The target is the pEK499-p136 HEPN domain-containing protein from Oscillospiraceae: MKVNVQDYKKSIYEIGLDKDSEAVIWDFYVTKAICKSASQKRSASDYGLSKLPYEEMLEVAGVAADNAVILLADTMKETLKKLDLETEAGSGKNKHPIEIETEECRFAIITPYRIADDKAPEAKCGKAESLLTHIRNALAHGNTYFFDDGKVMLEDKDSQGKITARIIVKKETLFDWIRLIDFEERYYHIYRR

The starting design is a 63-residue minibinder: RRFDLDGKNVRIKARRFERDGKPYALVLIRYYDDDDDSDDPKRYQARIFPEDDPEAAELLALA

Computed backbone of the complex, before any changes:
């Protein structure tokens, strides 16, 4: 079923989570995020990991490999259209409400990259770090949409307003990813989400 | 602790949780090459099961 995403824009503080769950989501994904811009950044080794478990993140989220697109260059508009994640219909005054299918979990993200003179772009970070960076930005900026079917869309934009990530997962996936990464319960004890 | 499962060298870990009043388990299966002494597994699997799933009970017994 397609929904108008604008009707569902809410922060994590507006979806009826208990205070402890809100604090865990904010602490893991934003304050102590595994990304450069986090104020108290963590690394995989802080969780006892030699590397971040990207494939396992897809598995627990129910995201098929074909539905998890990571881009190094700007093919984002065409990719969003193929994944039914395109966010604008029309331009200027003629923009329409954005309708997307929420049933399927999927994402497109642009990973940070660099281009050495006349060479193909190279990723600046791994897939999981790129994904978590975009999630941090979406949550910190309030570009989050919580649908009635229990899905969430997380959207990241660059300084010019260009879409750099759209991510649809189940709301519970946000807790599942914490359980997966902090499997040893070094920092979080999430028993009822 | 590594052991043989279906001819593969594995380590299984699980953690239990509750969702909407129902018990679940997150099971992490790590696969190693036979001669690999490192803590860096060659492949992972992760699954979330309701605890009443027969496969979950089987994997939890091996964790």
């Amino acid at each position: 079923m397609k929904v108008n995403v604008q009707d569902y824009k809410k922060s994590i503080y507006e979806i009826g989570l208990d205070k402890d769950s809100e604090a865990v989501i904010w602490d893991f994904y934003v304050t102590k995020a595994i990304c450069k811009s986090a104020s108290q950044k963590r690394s995989a080794s802080d969780y006892g990991l030699s590397k971040l478990p990207y494939e396992e993140m897809l598995e627990v989220a129910g995201v098929a490999a074909d539905n998890a697109v990571i881009l190094l260059a700007d093919t984002m508009k065409e990719t969003l259209k193929k994944l039914d994640l395109e966010t604008e219909a029309g331009s200027g005054k003629n923009k329409h409400p954005i309708e997307i299918e929420t049933e399927e979990c999927r994402f497109a993200i642009i990973t940070p990259y660099r281009i050495a003179d006349d060479k193909a772009p190279e990723a600046k970070c791994g897939k999981a770090e790129s994904l978590l960076t975009h999630i941090r930005n979406a949550l910190a900026h309030g570009n989050t949409y919580f649908f009635d079917d229990g899905k969430v869309m997380l959207e990241d934009k660059d300084s010019q307003g260009k879409i750099t990530a759209r991510i649809i997962v189940k709301k519970e996936t946000l807790f599942d990813w914490i359980r997966l990464i902090d499997f040893e319960e070094r920092y979080y004890h999430i028993y009822r989400r | 602790r590594r052991f043989d499962l279906d001819g593969k060298n594995v380590r299984i870990k699980a953690r239990r949780f509750e969702r909407d009043g129902k018990p679940y388990a997150l099971v992490l299966i790590r696969y190693y090459d036979d001669d690999d002494d490192s803590d860096d597994p060659k492949r992972y699997q992760a699954r979330i099961f309701p605890e009443d799933d027969p496969e979950a009970a089987e994997l939890l017994a091996l964790a």

The site on the target combines helical residues, including Glu56, Glu59, Val60, Glu172, Asp176, Arg179 and Leu180, with loop residues such as Phe183, Glu185 and Tyr191 to Arg193. The binder faces it with its second, third and fourth strands. All structures and binding outcomes here are computed, not measured. Each step mutates the working design, meaning the best so far, which at first is the starting design.

Q: Binder Leu26, on strand 3, rests against target Arg179, Leu180 and Phe183, while loop residue Pro41 makes no lasting contact. Is the Leu26Asp + Pro41Leu variant predicted to bind more strongly?

A: No, it appears to bind far more weakly, and the model cannot place it reliably. Putting a charge against a largely nonpolar patch is the likelier cause, though the loop mutation may contribute.

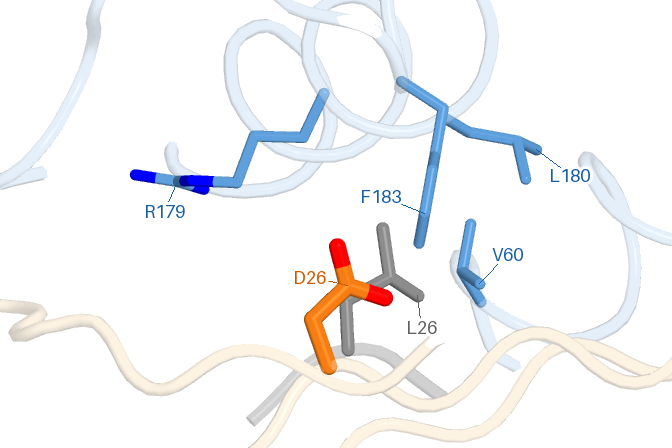
Leu26Asp on the working design's pose near target Arg179, Leu180 and Phe183, with the old side chain gray, the new one orange and target residues blue. In every panel, a dashed line is a polar contact in that particular model; the text follows the consensus of the predictions, so the two can differ.

Q: On binder strand 2, Lys13 touches target Phe183 and forms a salt bridge with Glu184. Arg19 bridges to target Asp176, touches Glu172 and hydrogen-bonds to the Arg193 backbone. Would predicted binding be better or worse after Lys13Trp + Arg19Gln?

A: Much worse. Trp13 still touches Phe183, and Gln19 touches Glu172 and hydrogen-bonds to Arg179, but both salt bridges go. Binder Glu18 also loses its backbone hydrogen bond to target Arg193. Removing two positive charges beside acidic residues probably explains the drop.

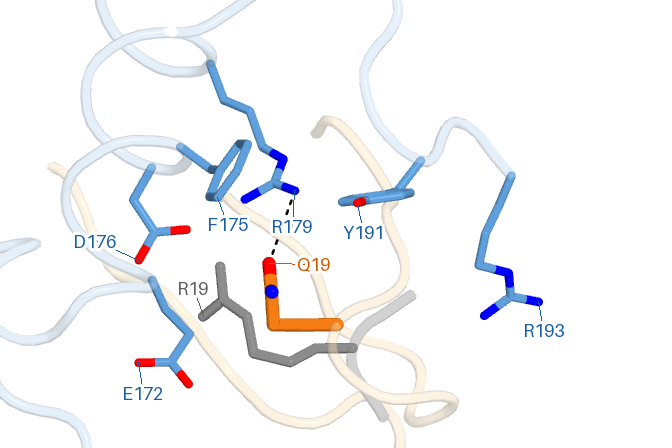
Arg19Gln with target Glu172, Asp176, Arg179 and Arg193.

Q: Binder Tyr44 and Ala46, on strand 4, both lie against target Glu56, and the Ala46 backbone hydrogen-bonds to Glu59. Does Tyr44Arg + Ala46Asn improve or worsen predicted binding?

A: It worsens it. Arg44 gains a salt bridge with Glu56 but sits near the positive target Lys51, while Asn46 keeps alanine's contacts. Charge repulsion or crowding at position 46 could be responsible; this step cannot separate them.

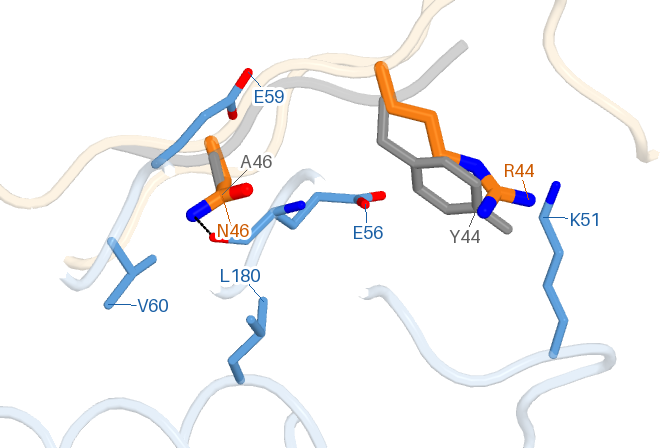
Tyr44Arg + Ala46Asn with target Lys51, Glu56 and Glu59.

Q: Binder Arg15, on strand 2, hydrogen-bonds to the backbone of target Arg179 and Asp182, touches Phe183 and bridges to Glu185. Arg19 pairs with target Asp176. In the model, does Arg15Asp + Arg19Gln tighten or loosen the complex?

A: It loosens it greatly, leaving no dependable pose. Aspartate cannot donate those hydrogen bonds and would be expected to repel Glu185, while glutamine again removes the charge at 19.

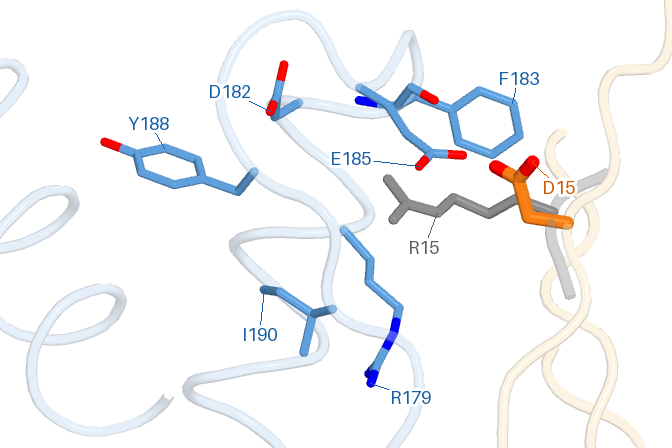
Arg15Asp on the working design's pose, with target Arg179, Asp182, Phe183 and Glu185.

Q: Binder Phe17, on strand 2, nestles against target Arg179 and Tyr191, and Tyr44 against Glu56. Which way does predicted binding move with Phe17Leu + Tyr44His?

A: Sharply downward, with no clear bound arrangement. Leucine is still nonpolar but lacks the flat ring that suits arginine and tyrosine neighbours. That may be the cost, although His44 could share in it.

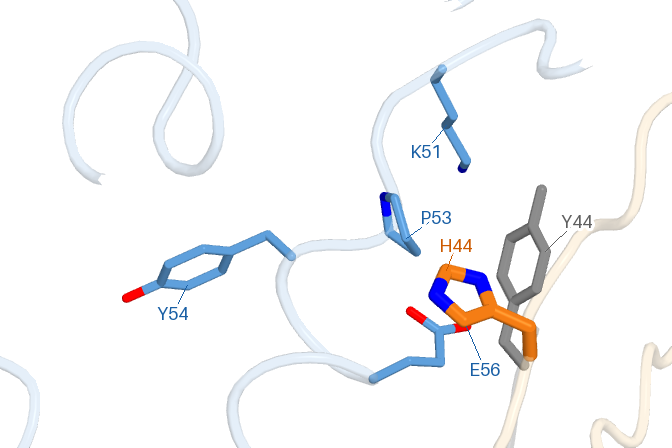
Tyr44His on the working design's pose, with target Lys51, Pro53 and Glu56.

Q: Binder Lys13 pairs with target Glu184, and Ala46 sits against the helix bearing Glu56 and Glu59. Is the Lys13Glu + Ala46Arg variant predicted to bind more strongly?

A: No, far more weakly, and its placement is uncertain. Glu13 would face a like charge, and arginine may be too bulky for position 46 despite the acidic surroundings.

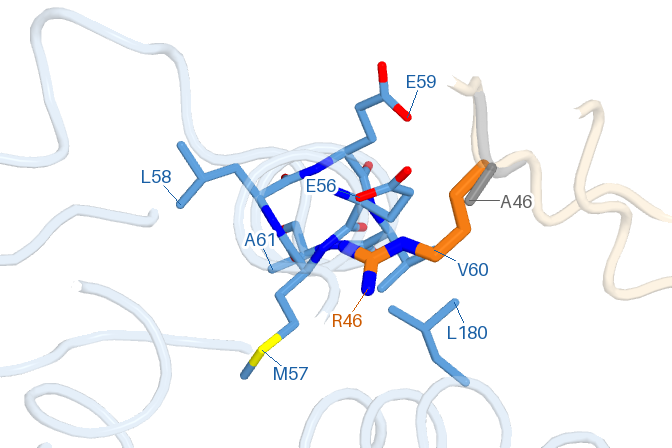
Ala46Arg on the working design's pose, with target Glu56, Glu59, Val60 and Leu180.

Q: Binder Asp35 lies in a loop without steady target contact, and Tyr44 leans on target Glu56. Would predicted binding be better or worse after Asp35Gly + Tyr44Arg?

A: Better, and this becomes the working design. Arg44 lies against Glu56, still near Lys51, and binder Arg30 gains a salt bridge with Glu56. Gly35 stays clear of the target. A more positive binder may suit this acidic helix, but neither mutation can take the credit alone. Since Arg44 is tolerated here, Asn46 becomes the main suspect in the earlier Tyr44Arg + Ala46Asn loss.

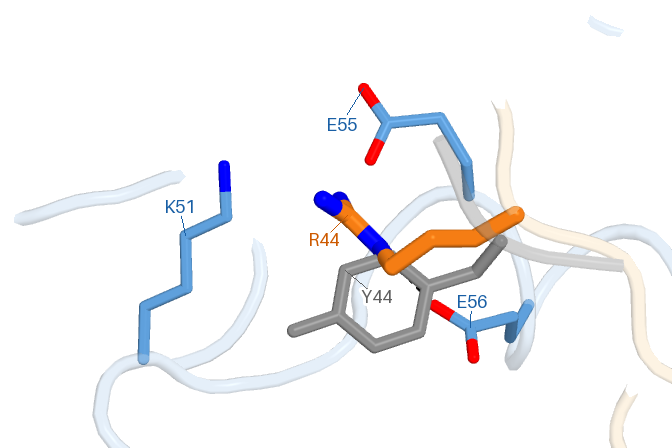
Tyr44Arg with target Lys51, Glu55 and Glu56.

Q: Binder Leu28, on strand 3, touches target Phe183, while Gln45, on strand 4, only grazes Glu56 and Glu59. Does Leu28Tyr + Gln45Asn improve or worsen predicted binding?

A: It worsens it. Tyr28 reaches Glu56 as well as Phe183, and Asn45 remains marginal. Binder Arg15 and Arg44 gain hydrogen bonds to the target backbone, while Arg30 loses its salt bridge. The larger ring may disturb the fit, but the contacts give no clear explanation.

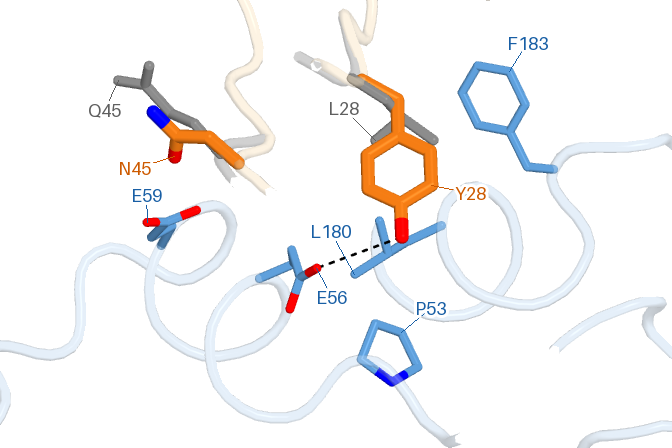
Leu28Tyr + Gln45Asn with target Glu56, Glu59 and Phe183.

Q: In the working design, Lys13 touches target Phe183, and Arg19 engages target Glu172, Asp176 and Arg193. In the model, does Lys13Arg + Arg19Lys tighten or loosen the complex?

A: It loosens it greatly, although both charges are preserved. Arg13 keeps the Phe183 contact, but Lys19 touches only Tyr191. Binder Glu18 loses its salt bridge with target Arg192 and its backbone bond to Arg193, and Arg30 lets go of Glu56. Position 19 seems to need arginine's reach and broad hydrogen-bonding group as well as its charge.

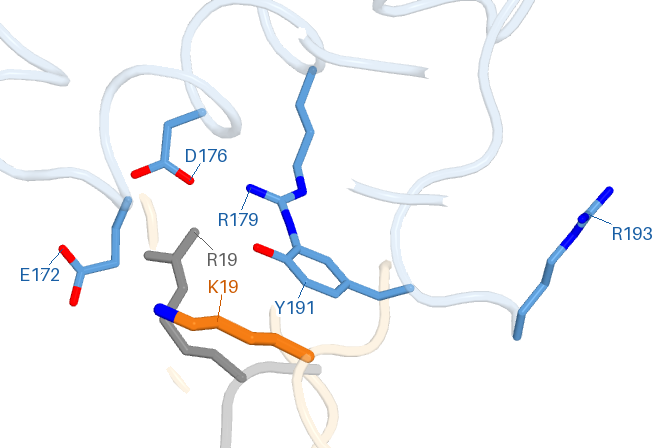
Arg19Lys with target Glu172, Asp176, Tyr191 and Arg193.

Q: Binder Ile48, on strand 4, starts out against target Val60 and Asp176, the aspartate that Arg19 also pairs with. Which way does predicted binding move with Arg19Asn + Ile48Asn?

A: Far downward, without a trustworthy pose. Asparagine is short and neutral, so it probably replaces neither the salt bridge at 19 nor the nonpolar packing at 48.

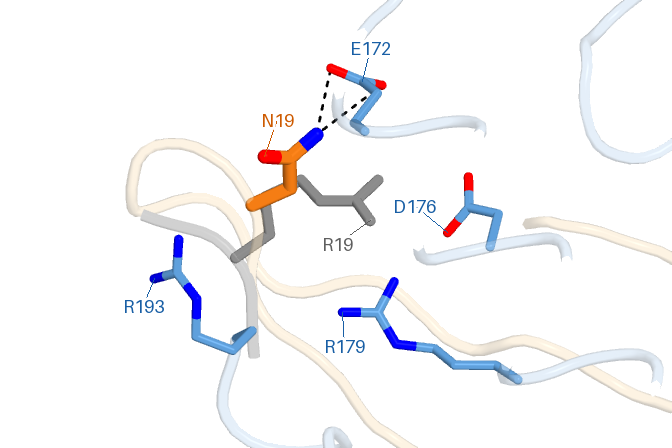
Arg19Asn with target Glu172, Asp176, Arg179 and Arg193.

Q: Binder Lys13 lies against target Phe183, and Phe17 against Arg179 and Tyr191. Is the Lys13Pro + Phe17Asp variant predicted to bind more strongly?

A: No, it appears much weaker, and the model finds no convincing complex. Proline lacks a backbone NH and may distort strand 2. Aspartate gives up the ring's packing, which a possible attraction to Arg179 may not repay.

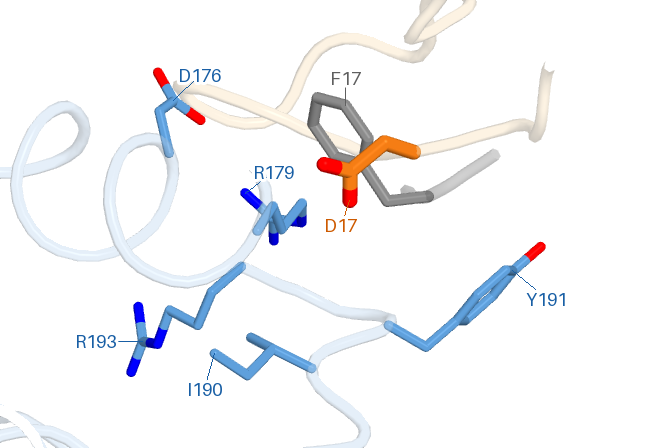
Phe17Asp on the working design's pose, with target Asp176, Arg179 and Tyr191.

Q: Binder Arg19 links target Asp176 and Arg193, and Leu26 covers Arg179, Leu180 and Phe183. Would predicted binding be better or worse after Arg19Pro + Leu26Ser?

A: Much worse, again with no reliable placement. Proline removes the charge and could bend the strand beside Glu18, which pairs with the target backbone. Serine, like aspartate earlier, is probably too small and polar for position 26.

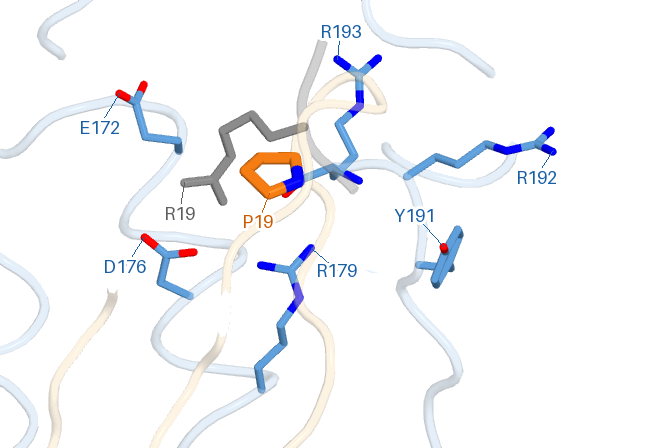
Arg19Pro on the working design's pose, with target Glu172, Asp176 and Arg193.

Q: Binder Arg15 bonds to the backbone of target Arg179 and Asp182 and bridges to Glu185, though it sits near the positive side chain of Arg179. Phe49, on strand 4, has no steady target contact. Does Arg15Lys + Phe49Leu improve or worsen predicted binding?

A: It improves it, and both mutations enter the working design. Lys15 keeps those bonds, adds one to the Phe183 backbone and no longer has the close like-charge contact with Arg179. Its compact amino group plausibly fits this cluster of backbone oxygens better, though Leu49, which stays off the target, may help indirectly. The gain comes even as Arg30 loses its bridge to Glu56.

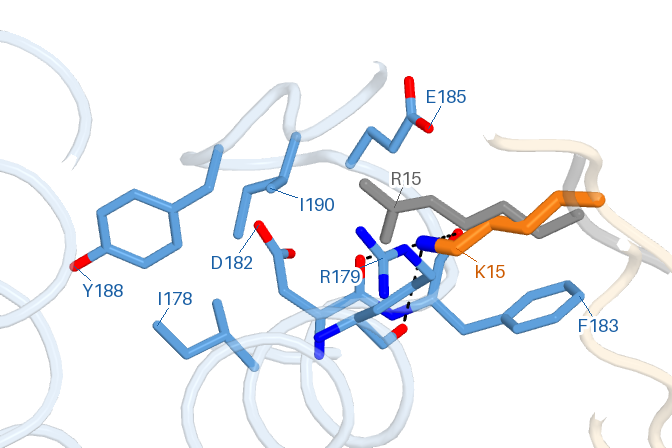
Arg15Lys with target Arg179, Asp182, Phe183 and Glu185.

Q: On binder strand 2, Asn9 makes no lasting target contact, and Lys13 touches target Phe183. In the model, does Asn9Val + Lys13Arg tighten or loosen the complex?

A: Neither; it is about the same, so the working design stays. Val9 remains off the target, Arg13 keeps Phe183 and bridges to Glu184, and the bridge from Arg30 to Glu56 returns. These salt bridges apparently add little. Tolerance of Arg13 also points to Lys19 as the cause of the Lys13Arg + Arg19Lys loss.

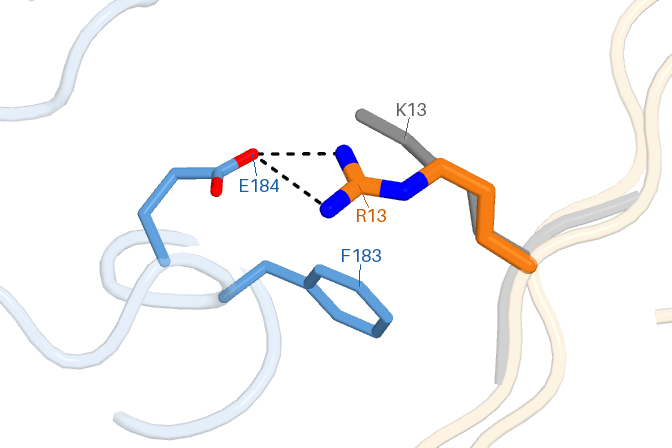
Lys13Arg with target Phe183 and Glu184.

Q: Binder Phe17 rests on target Arg179 and Tyr191, and Arg19 now bridges to both Glu172 and Asp176. Which way does predicted binding move with Phe17Leu + Arg19Lys?

A: Steeply downward, with no settled pose. Each mutation has already appeared in a much weaker variant, suggesting that side-chain shape matters at both positions.

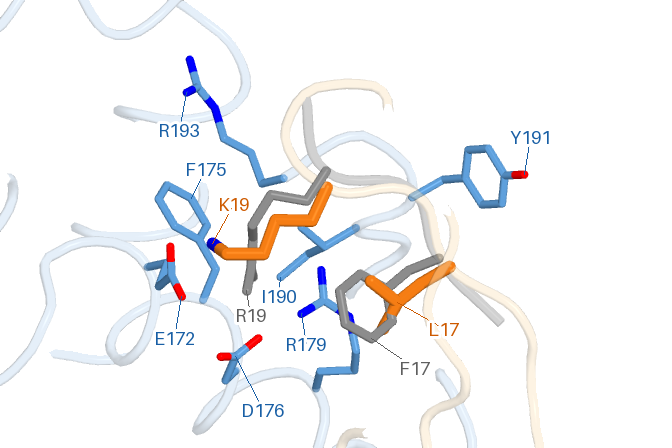
Phe17Leu + Arg19Lys on the working design's pose, with target Glu172, Asp176, Arg179 and Tyr191.

The best design overall carries Arg15Lys + Asp35Gly + Tyr44Arg + Phe49Leu. It is predicted to bind far better than the starting design, with a confidently modelled interface: RRFDLDGKNVRIKAKRFERDGKPYALVLIRYYDDGDDSDDPKRRQARILPEDDPEAAELLALA

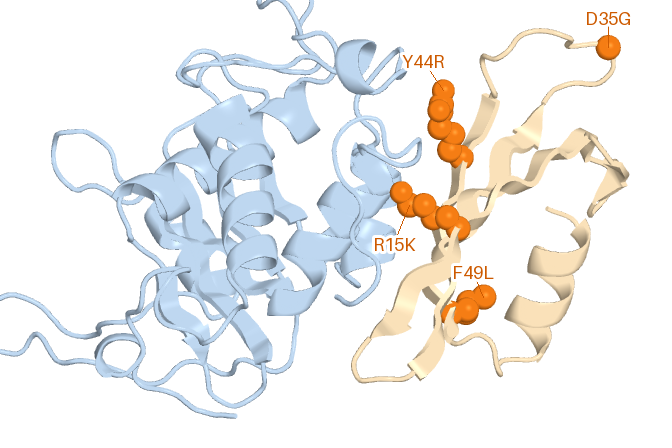
The final complex, with the target pale blue, the binder pale orange and the side chains that differ from the start as orange spheres.

Because the mutations come in pairs, preferences at single positions are inferences. On binder strand 2, the predictions favor lysine at 15 for the target's backbone oxygens and Glu185, an aromatic ring at 17 against Arg179 and Tyr191, and arginine at 19 for Glu172 and Asp176. Glu18, never mutated, pairs with the backbone of target Tyr191 and Arg193 and bridges to Arg192. Position 13 accepts lysine or arginine.

On strands 3 and 4, they favor leucine at 26 and 28 against target Phe183, a small residue at 46 and nonpolar isoleucine at 48, with arginine at 44 fitting beside target Glu56. They disfavor acidic residues at 13, 15, 17 and 26, proline in strand 2, polar replacements for the packing residues, and every substitute tried for Arg19, even lysine.